A lone tryptophan sits in a loop at one edge of the binding site on this HIT domain-containing protein from Cryobacterium. The rest of the site combines strands rich in hydrophobic side chains with loops that mix polar, charged and nonpolar ones. The binder is an antibody Fv with a heavy chain (HC) and a light chain (LC). All structures and binding effects here are computed, and none has been measured.

Target: MCHRVVTTLVVPKQHVKYLWDLHPDMAACLGVGLQRVARRLEDRLQPDGLTLFQSNRSAGWQTVFHAHFHLVPRSESDELVPSWTKRDGDYED

Starting design: VH: DVQLQESGPSLVKPSQTLSLTCSVTGDTEDIFAYSWIRKFPGNRLEYMGYVLDSGDAYYNPSLKSRISITRDTSKNQYYLDLNSVTTEDTATYYCANVRFDYWGQGTLVTVSA VL: DIVLTQSPATLSVTPGNSVSLSCRASQSVGLMFHWYQQKSHESPRLLIKYVSLRESGIPSRFRGRGRGTRFRLSINSVETEDFGMYFCQQGRGAPTTFGGGTKLEIK

Co-folded model of the target and the binder:
């Protein structure tokens, strides 16, 4: 396979730091892999949402300099602490 | 299943180099980087850096002039070298994968005259 | 560096009661926020990743939530096995950093 899957992470086997350094064939294969992992997460978890993200360089919030993709299942209750109704961010149970 | 085990000296004198080995066994197919983390007396954790499968490394800027993290893929071993140690480097040292879902048991290193 | 401030430093609780541990980041960390447990003489153990996603094998009494710079770990009906240290961690900014910890101890 063109990639590794570590629970919520998809990592290309090609050793590159940034998305734009991926060989086009690897990038295409990775796109199919991302779709398959997303389908598996949907089937197993039926999450309220799914966030897919990838970071490049420090200003883009990259901390590990090998390209990797996060697929994070989300629940509406994850961020529904009414902190926006309290100016100082105090969370209500 | 993956197991990590730190090894090396438990006592190092000031100004010397602290050298530790992380030995990795099990199915490492899903691991692309290994990290070193230390815990000081008083429970403060400090991320030290990582090394990728490719051999490229990242070091915490606070340690950059003193630290080296390397690997030997033929032995499945990962190494920490910390130069010019002082008593403030006394800590429990852990290796972990970069996602921190696998940790070694930790090894206490005391820096003392 | 992104500073993570945990409070309280120590939290005493009778088993069966519920607790909430706080972690505040000096700047927004998005989803790159995680919780660890460390019992005496053990290595850290990943509990919650990406703010709210429990690691495999973690009981549902552990719940993470938060947004932006403010995060909480709740433990419903604390069990005797839950006592120990709890650390938060951010992975948005290099270097990755940990909070100072909260010690959960028996009252």
């Amino acid at each position: 396979m063109c990639h590794r899957v570590v629970t919520t992470l998809v990592v290309p086997k090609q050793h590159v730091k940034y998305l734009w350094d991926l060989h086009p064939d690897m990038a295409a294969c990775l796109g199919v892999g991302l779709q398959r992992v997303a389908r598996r997460l949907e089937d197993r978890l039926q999450p309220d949402g799914l966030t897919l993200f990838q970071s490049n360089r420090s200003a883009g919030w990259q901390t590990v300099f090998h390209a990797h993709f996060h697929l994070v299942p989300r629940s509406e209750s994850d961020e529904l602490v009414p902190s926006w109704t309290k100016r100082d961010g105090d969370y209500e149970d | 299943d993956v197991q990590l085990q730190e090894s090396g000296p438990s006592l190092v004198k000031p100004s010397q180099t602290l050298s530790l080995t992380c030995s990795v066994t099990g199915d490492t197919e899903d691991i692309f980087a290994y990290s070193w983390i230390r815990k000081f007396p008083g429970n403060r954790l400090e991320y030290m850096g990582y090394v990728l499968d490719s051999g490229d490394a990242y070091y915490n800027p606070s340690l950059k002039s003193r630290i080296s993290i390397t690997r030997d893929t033929s032995k499945n071993q990962y190494y920490l070298d910390l130069n010019s140690v002082t008593t403030e480097d006394t800590a429990t040292y852990y290796c972990a994968n970069v996602r921190f879902d696998y940790w070694g048991q930790g090894t206490l290193v005391t820096v003392s005259a | 560096d992104i500073v993570l401030t945990q409070s309280p430093a120590t939290l005493s609780v009778t088993p069966g009661n519920s607790v909430s541990l706080s972690c505040r980041a000096s700047q927004s960390v998005g989803l790159m926020f995680h919780w660890y447990q460390q019992k005496s003489h053990e290595s850290p153990r990943l509990l919650i990743k990406y703010v709210s996603l429990r690691e495999s094998g973690i009981p549902s009494r552990f719940r993470g939530r938060g947004r932006g710079t403010r995060f909480r770990l709740s433990i419903n009906s604390v069990e005797t096995e839950d006592f120990g240290m709890y650390f938060c961690q951010q992975g948005r900014g290099a270097p990755t950093t940990f909070g100072g910890g909260t010690k959960l101890e028996i009252k």

Numbering is sequential along each chain and follows no antibody scheme. Residues marked HC or LC belong to the binder. Each round makes substitutions in the parent, the best design so far, and is compared with it.

## Round 1: HC 50

Once HC Tyr50 is changed to Arg, the predicted interaction with the target is severely undermined. In the parent, this CDR-H2 tyrosine lies against target Val64 and hydrogen-bonds to the backbone of target Thr63 and Phe65. The variant cannot be placed reliably on the target. Arginine can also donate hydrogen bonds, but its flexible, charged side chain is probably a poor substitute for a ring that covers a valine while holding a hydroxyl in position.

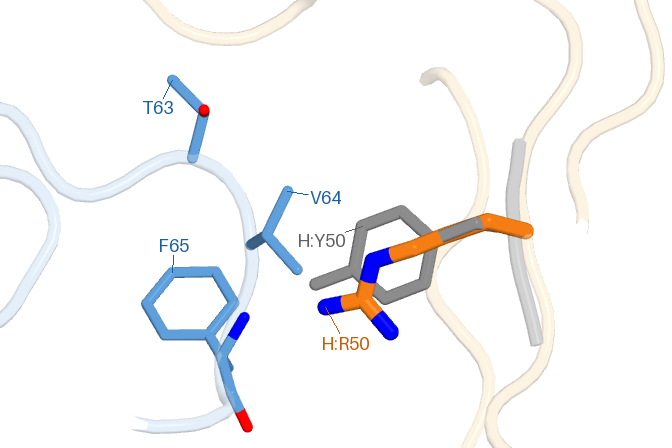
HC Tyr50 to Arg, laid onto the parent's pose near target Thr63, Val64 and Phe65, with the old side chain gray, the new one orange and target residues blue. Each close-up shows one of several predicted models, with close polar atoms joined by dashes; the text follows the consensus of the predictions, so the two can differ.

## Round 2: HC 29, 32 and 50

The predicted effect of changing HC Glu29, Phe32 and Tyr50 all to Asn is strongly negative. In the parent's CDR-H1, HC Glu29 forms a salt bridge with target Lys13 and a backbone hydrogen bond to target Arg4, while HC Phe32 nestles among target Leu9, Val11, Val64 and His66. No dependable pose emerges for the variant. Small amides plausibly cannot cover the surface that the rings do, though the loss cannot be assigned to any one substitution.

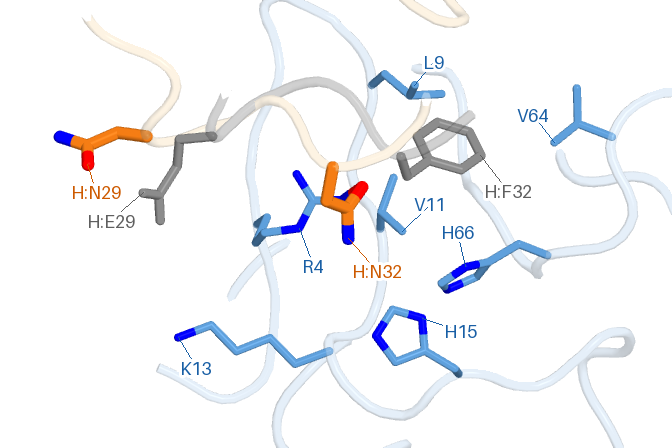
HC Phe32 to Asn and Glu29 to Asn, with target Arg4, Leu9, Val11, Lys13, Val64 and His66.

## Round 3: LC 91

With LC Gly91 to Asp, predicted binding improves. The CDR-L3 glycine reaches target Thr63 only through a backbone hydrogen bond. Aspartate both hydrogen-bonds to that threonine and rests against it. A short polar side chain seems to suit a partner that carries a hydroxyl, adding contact without much bulk. This variant becomes the parent.

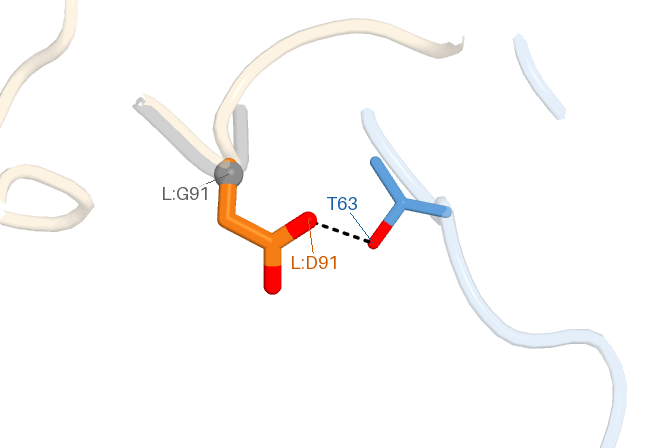
LC Gly91 to Asp, with target Thr63.

## Round 4: HC 99, LC 31 and 92

Predicted consequence of HC Arg99 to Tyr, LC Leu31 to Ser and LC Arg92 to Leu: greatly weakened binding. HC Tyr99 in CDR-H3 keeps the contact with target Leu9, reaches target His70 and hydrogen-bonds to target His68. LC Leu92 in CDR-L3 still meets target Trp61. In CDR-L1, however, LC Ser31 trades the leucine's packing on target Thr51, Phe53, Val72 and Arg74 for a hydrogen bond to the backbone of target Val81.

LC Met32 also loses target His70, and LC Lys49 loses its hydrogen bond to target Thr7. Uncovering the hydrophobic strand surface may cost more than the new bonds return.

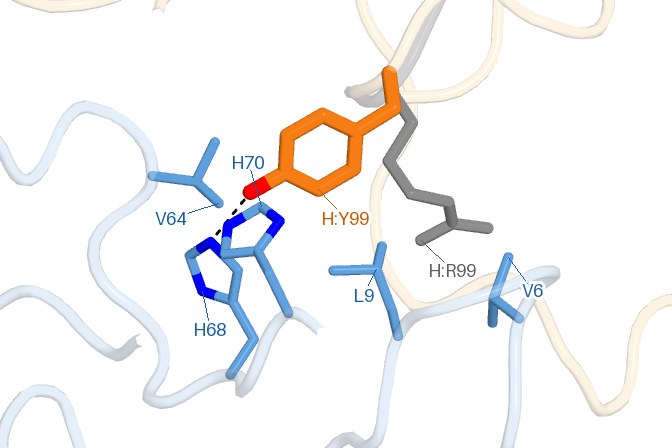
HC Arg99 to Tyr, with target Leu9, His68 and His70.

## Round 5: HC 30

Summary for HC Asp30 to Met: a roughly neutral change in predicted binding. The CDR-H1 aspartate only grazes target Arg4, Val5 and Val6, and methionine grazes just Val6. The pose shifts, losing the hydrogen bonds from HC Glu29 to target Arg4 and from LC Lys49 to target Thr7, so neither looks essential here. The parent is retained.

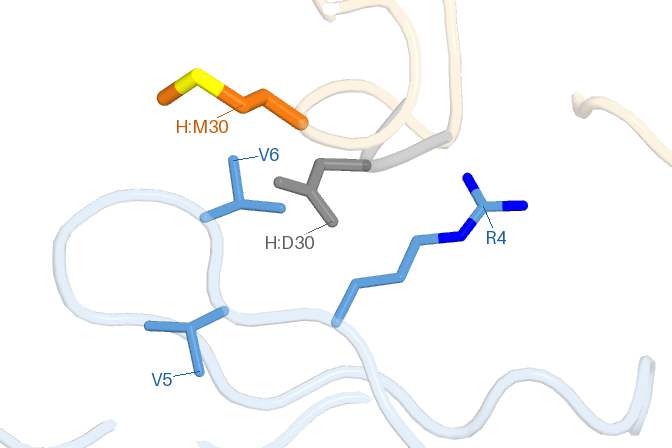
HC Asp30 to Met, with target Arg4, Val5 and Val6.

## Round 6: LC 49, 91 and 94

The model suggests that LC Lys49 to His, Asp91 to Tyr and Ala94 to Val leave affinity far lower than before. At framework position LC 49, histidine makes no lasting contact, whereas lysine hydrogen-bonds to target Thr7. LC Tyr91 leans on target Val64 and gives up the aspartate's bond to target Thr63. LC Val94 touches that threonine as alanine does. Lost polar contacts and added bulk in CDR-L3 could both contribute.

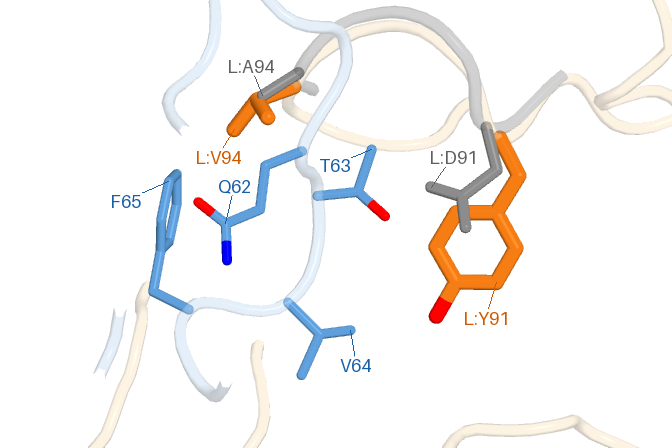
LC Asp91 to Tyr and Ala94 to Val, with target Gln62, Thr63, Val64 and Phe65.

## Round 7: LC 49 and 92

Once LC Lys49 goes to Thr and LC Arg92 to Tyr, the modelled interaction is weakened. LC Tyr92 keeps the packing on target Trp61, adds a hydrogen bond to it and reaches target Ser83. HC Phe32 and Arg99 also pick up target Arg4 and Thr7, respectively. LC Thr49, though, appears too short to reach Thr7. That lost bond, or the loss of a cation beside the tryptophan ring, may outweigh the gains.

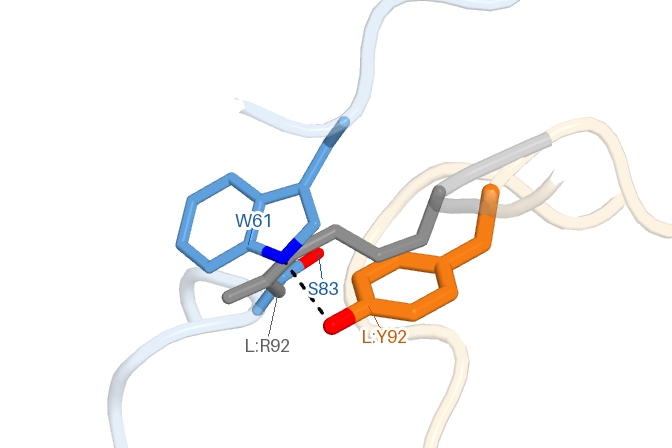
LC Arg92 to Tyr, with target Trp61 and Ser83.

## Round 8: HC 30 and 32, LC 50

The computed effect of HC Asp30 to Glu, HC Phe32 to Leu and LC Tyr50 to Lys on binding is sharply negative. In the parent, LC Tyr50 in CDR-L2 hydrogen-bonds to target His70 and covers both it and target Val72. HC Phe32 fits against target Val11, Val64 and His66. The variant yields no trustworthy pose. Removing a ring from each chain is a likelier cause than lengthening the peripheral aspartate, but the substitutions are not tested separately.

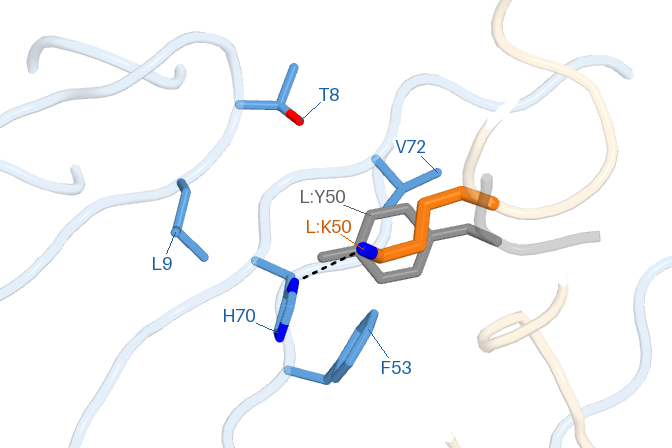
LC Tyr50 to Lys, with target Leu9, Phe53, His70 and Val72.

## Round 9: HC 32, LC 92

With HC Phe32 to Glu and LC Arg92 to Met, predicted binding worsens greatly. No reliable complex is obtained, so the new contacts are unknown. Glutamate would bring a charge to the valines that phenylalanine covers, which is usually costly. Methionine would remove the positive charge next to target Trp61. Either could matter.

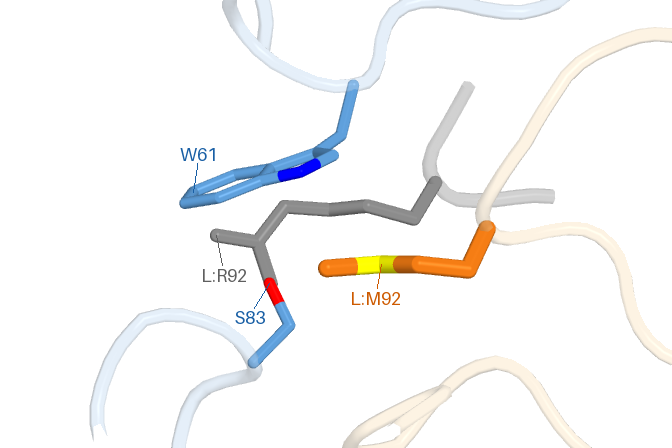
LC Arg92 to Met, with target Trp61 and Ser83.

## Round 10: HC 101, LC 52

Expected consequence of HC Asp101 to Glu and LC Ser52 to Ala: strengthened binding. In CDR-H3, either acid only brushes target Val6. In CDR-L2, the serine makes only slight contact with target Asp78 in this parent, while alanine sits against it.

The neighboring framework also engages: LC Arg63 hydrogen-bonds to target Ser77, and LC Arg65 lies against target Asp78 and Leu80. The smaller side chain may let this loop settle closer, although the credit belongs to the pair. Both substitutions pass into the new parent.

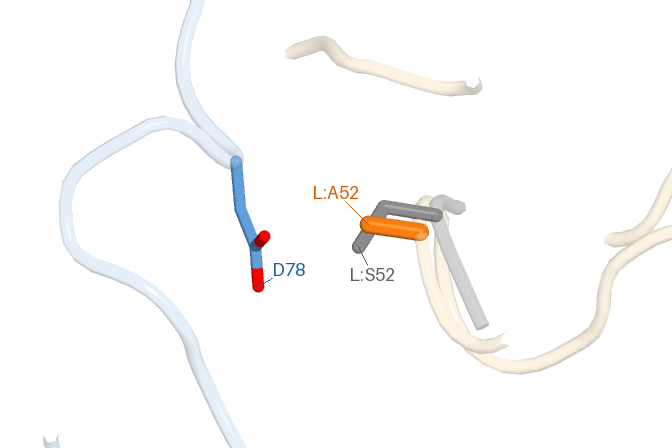
LC Ser52 to Ala, with target Asp78.

## Round 11: HC 30

Summary for HC Asp30 to Met in the updated parent: a predicted setback. As in round 5, methionine only skims target Val6, where aspartate also skims target Arg4 and Val5. Farther away, LC Leu31 moves from target Val72 and Arg74 to Phe53 and Leu80, LC Val51 meets Leu80, and LC Arg63 loses its bond to target Ser77. A substitution that is neutral in one parent can thus hurt in another, perhaps by disturbing contacts gained in between.

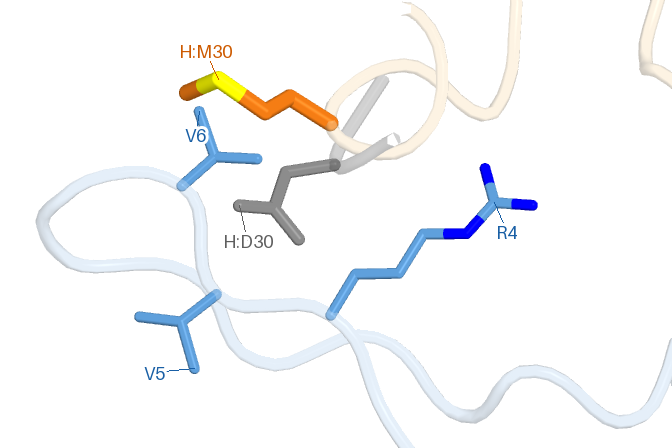
HC Asp30 to Met, with target Arg4, Val5 and Val6.

## Round 12: HC 28, 30 and 99

The model suggests that HC Thr28 to Ser, Asp30 to Met and Arg99 to Leu leave affinity lower than before. HC 28 has no stable contact with either side chain, and HC Met30 stays marginal. HC Leu99 meets target Leu9 as arginine does, and HC Glu101 gains a hydrogen bond to target Thr7.

As in round 11, LC Leu31 loses target Val72 and LC Arg63 loses target Ser77. The backbone bond from HC Glu29 to target Arg4 also goes. The repeated losses point to the methionine, so little can be concluded about the leucine.

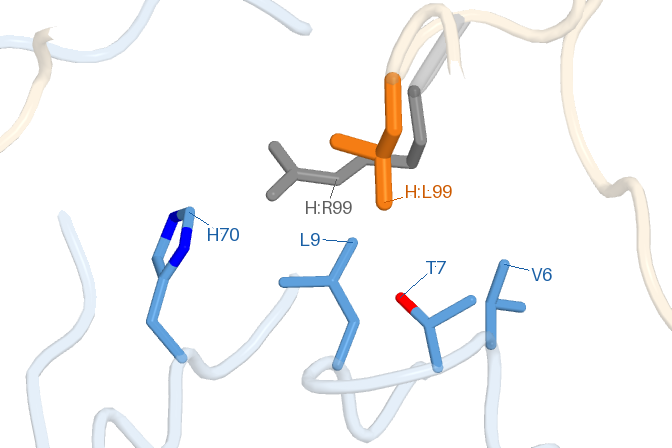
HC Arg99 to Leu, with target Val6, Thr7, Leu9 and His70.

## Round 13: HC 54 and 98, LC 92

Once HC Ser54 goes to Ile, HC Val98 to Thr and LC Arg92 to Lys, the predicted interaction is undermined. The positions keep their respective partners, target His15, Val64 and Trp61, and HC Glu101 gains a hydrogen bond to target Thr7. The contacts therefore do not explain the decline. Possibly threonine is too polar beside the valine, or lysine stacks on tryptophan less well than arginine's flat guanidinium group.

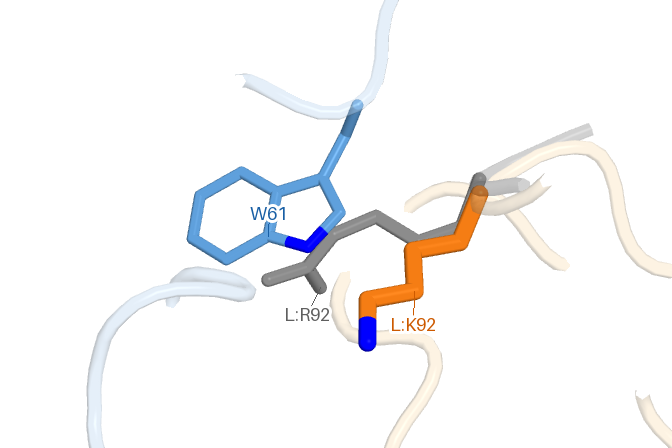
LC Arg92 to Lys, with target Trp61.

## Round 14: HC 28, 54 and 58

The predicted effect of HC Thr28 to Ser, Ser54 to Ala and Tyr58 to Arg on binding is positive. HC Ser28 remains out of steady contact. In CDR-H2, HC Ala54 stays against target His15, which gains a hydrogen bond from HC Asp56. HC Arg58 reaches target Phe65, where tyrosine has no consistent partner.

These gains appear to outweigh both the arginine's proximity to positively charged target Lys17 and the loss of packing by LC Asp91 and Ala94 on target Thr63. No substitution is isolated, and all three are carried forward.

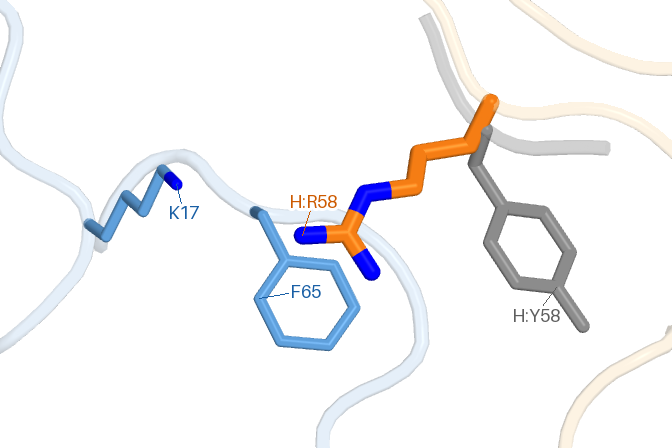
HC Tyr58 to Arg, with target Lys17 and Phe65.

## Round 15: LC 91 and 92

With LC Asp91 to Gln and Arg92 to Leu, computed binding falls steeply. Glutamine loses the hydrogen bond to target Thr63 and hardly reaches it, while leucine stays on target Trp61. Elsewhere, LC Ala52 and Arg67 lose target Asp78 and Glu79, and the bond between the backbones of LC Gly66 and target Asp78 disappears. This suggests that CDR-L3 helps position the light chain against the distant acidic loop.

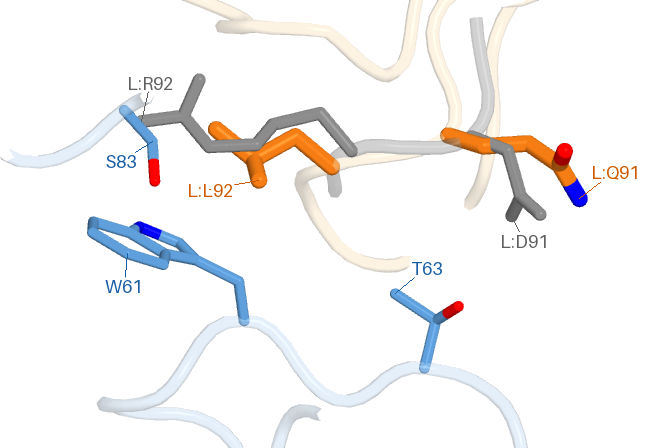
LC Arg92 to Leu and Asp91 to Gln, with target Trp61, Thr63 and Ser83.

## Round 16: HC 31 and 50, LC 92

Predicted consequence of HC Ile31 to Leu, HC Tyr50 to Leu and LC Arg92 to Lys: much weaker binding. The variant has no credible pose. In the parent, HC Ile31 only grazes target Arg4, and LC Arg92 rests on target Trp61. Leucine at HC 50 might still cover target Val64, but it has no hydroxyl for the backbone of target Phe65. Given round 1, losing this tyrosine is the leading suspect.

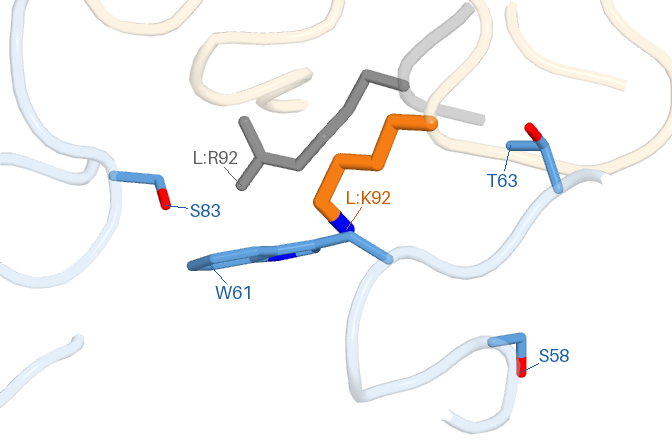
LC Arg92 to Lys, with target Ser58, Trp61, Thr63 and Ser83.

## The final design and what the target wants

The best design is the round 14 variant, with a confidently modelled interface and far better predicted binding than the start. It carries HC Thr28 to Ser, Ser54 to Ala, Tyr58 to Arg and Asp101 to Glu, together with LC Ser52 to Ala and Gly91 to Asp.

Final design: VH: DVQLQESGPSLVKPSQTLSLTCSVTGDSEDIFAYSWIRKFPGNRLEYMGYVLDAGDARYNPSLKSRISITRDTSKNQYYLDLNSVTTEDTATYYCANVRFEYWGQGTLVTVSA VL: DIVLTQSPATLSVTPGNSVSLSCRASQSVGLMFHWYQQKSHESPRLLIKYVALRESGIPSRFRGRGRGTRFRLSINSVETEDFGMYFCQQDRGAPTTFGGGTKLEIK

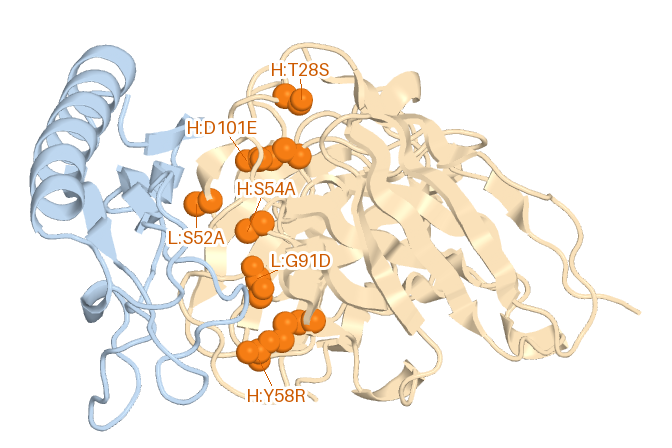
The whole final complex, with the target pale blue, the binder pale orange and side chains that differ from the start as orange spheres.

The predictions favor aromatic and hydrophobic cover at the center of the site. The clearest case is HC Tyr50, with its ring on target Val64 and a hydrogen bond to the backbone of target Phe65. Combined substitutions also support keeping HC Phe32 among target Leu9, Val11, Val64 and His66, LC Tyr50 on target His70 and Val72, and LC Leu31 on target Thr51 and Val72.

Around that center, they favor a short hydrogen-bonding aspartate at LC 91 for target Thr63. Arginine is the safest choice at LC 92 beside target Trp61, although its replacements are only tested alongside other changes. Alanines at LC 52 and HC 54, facing target Asp78 and His15, and arginine at HC 58 on target Phe65 all belong to favorable combinations. The final model also keeps HC Asp53 paired with target Arg4, and LC Lys49 bonded to target Thr7.

The predictions argue against replacing the central rings with charged, small polar or aliphatic side chains, enlarging LC 91 beyond aspartate, or placing methionine at HC 30. A new hydrogen bond is not enough to recommend a substitution, since several variants gain one and still fall behind in predicted binding.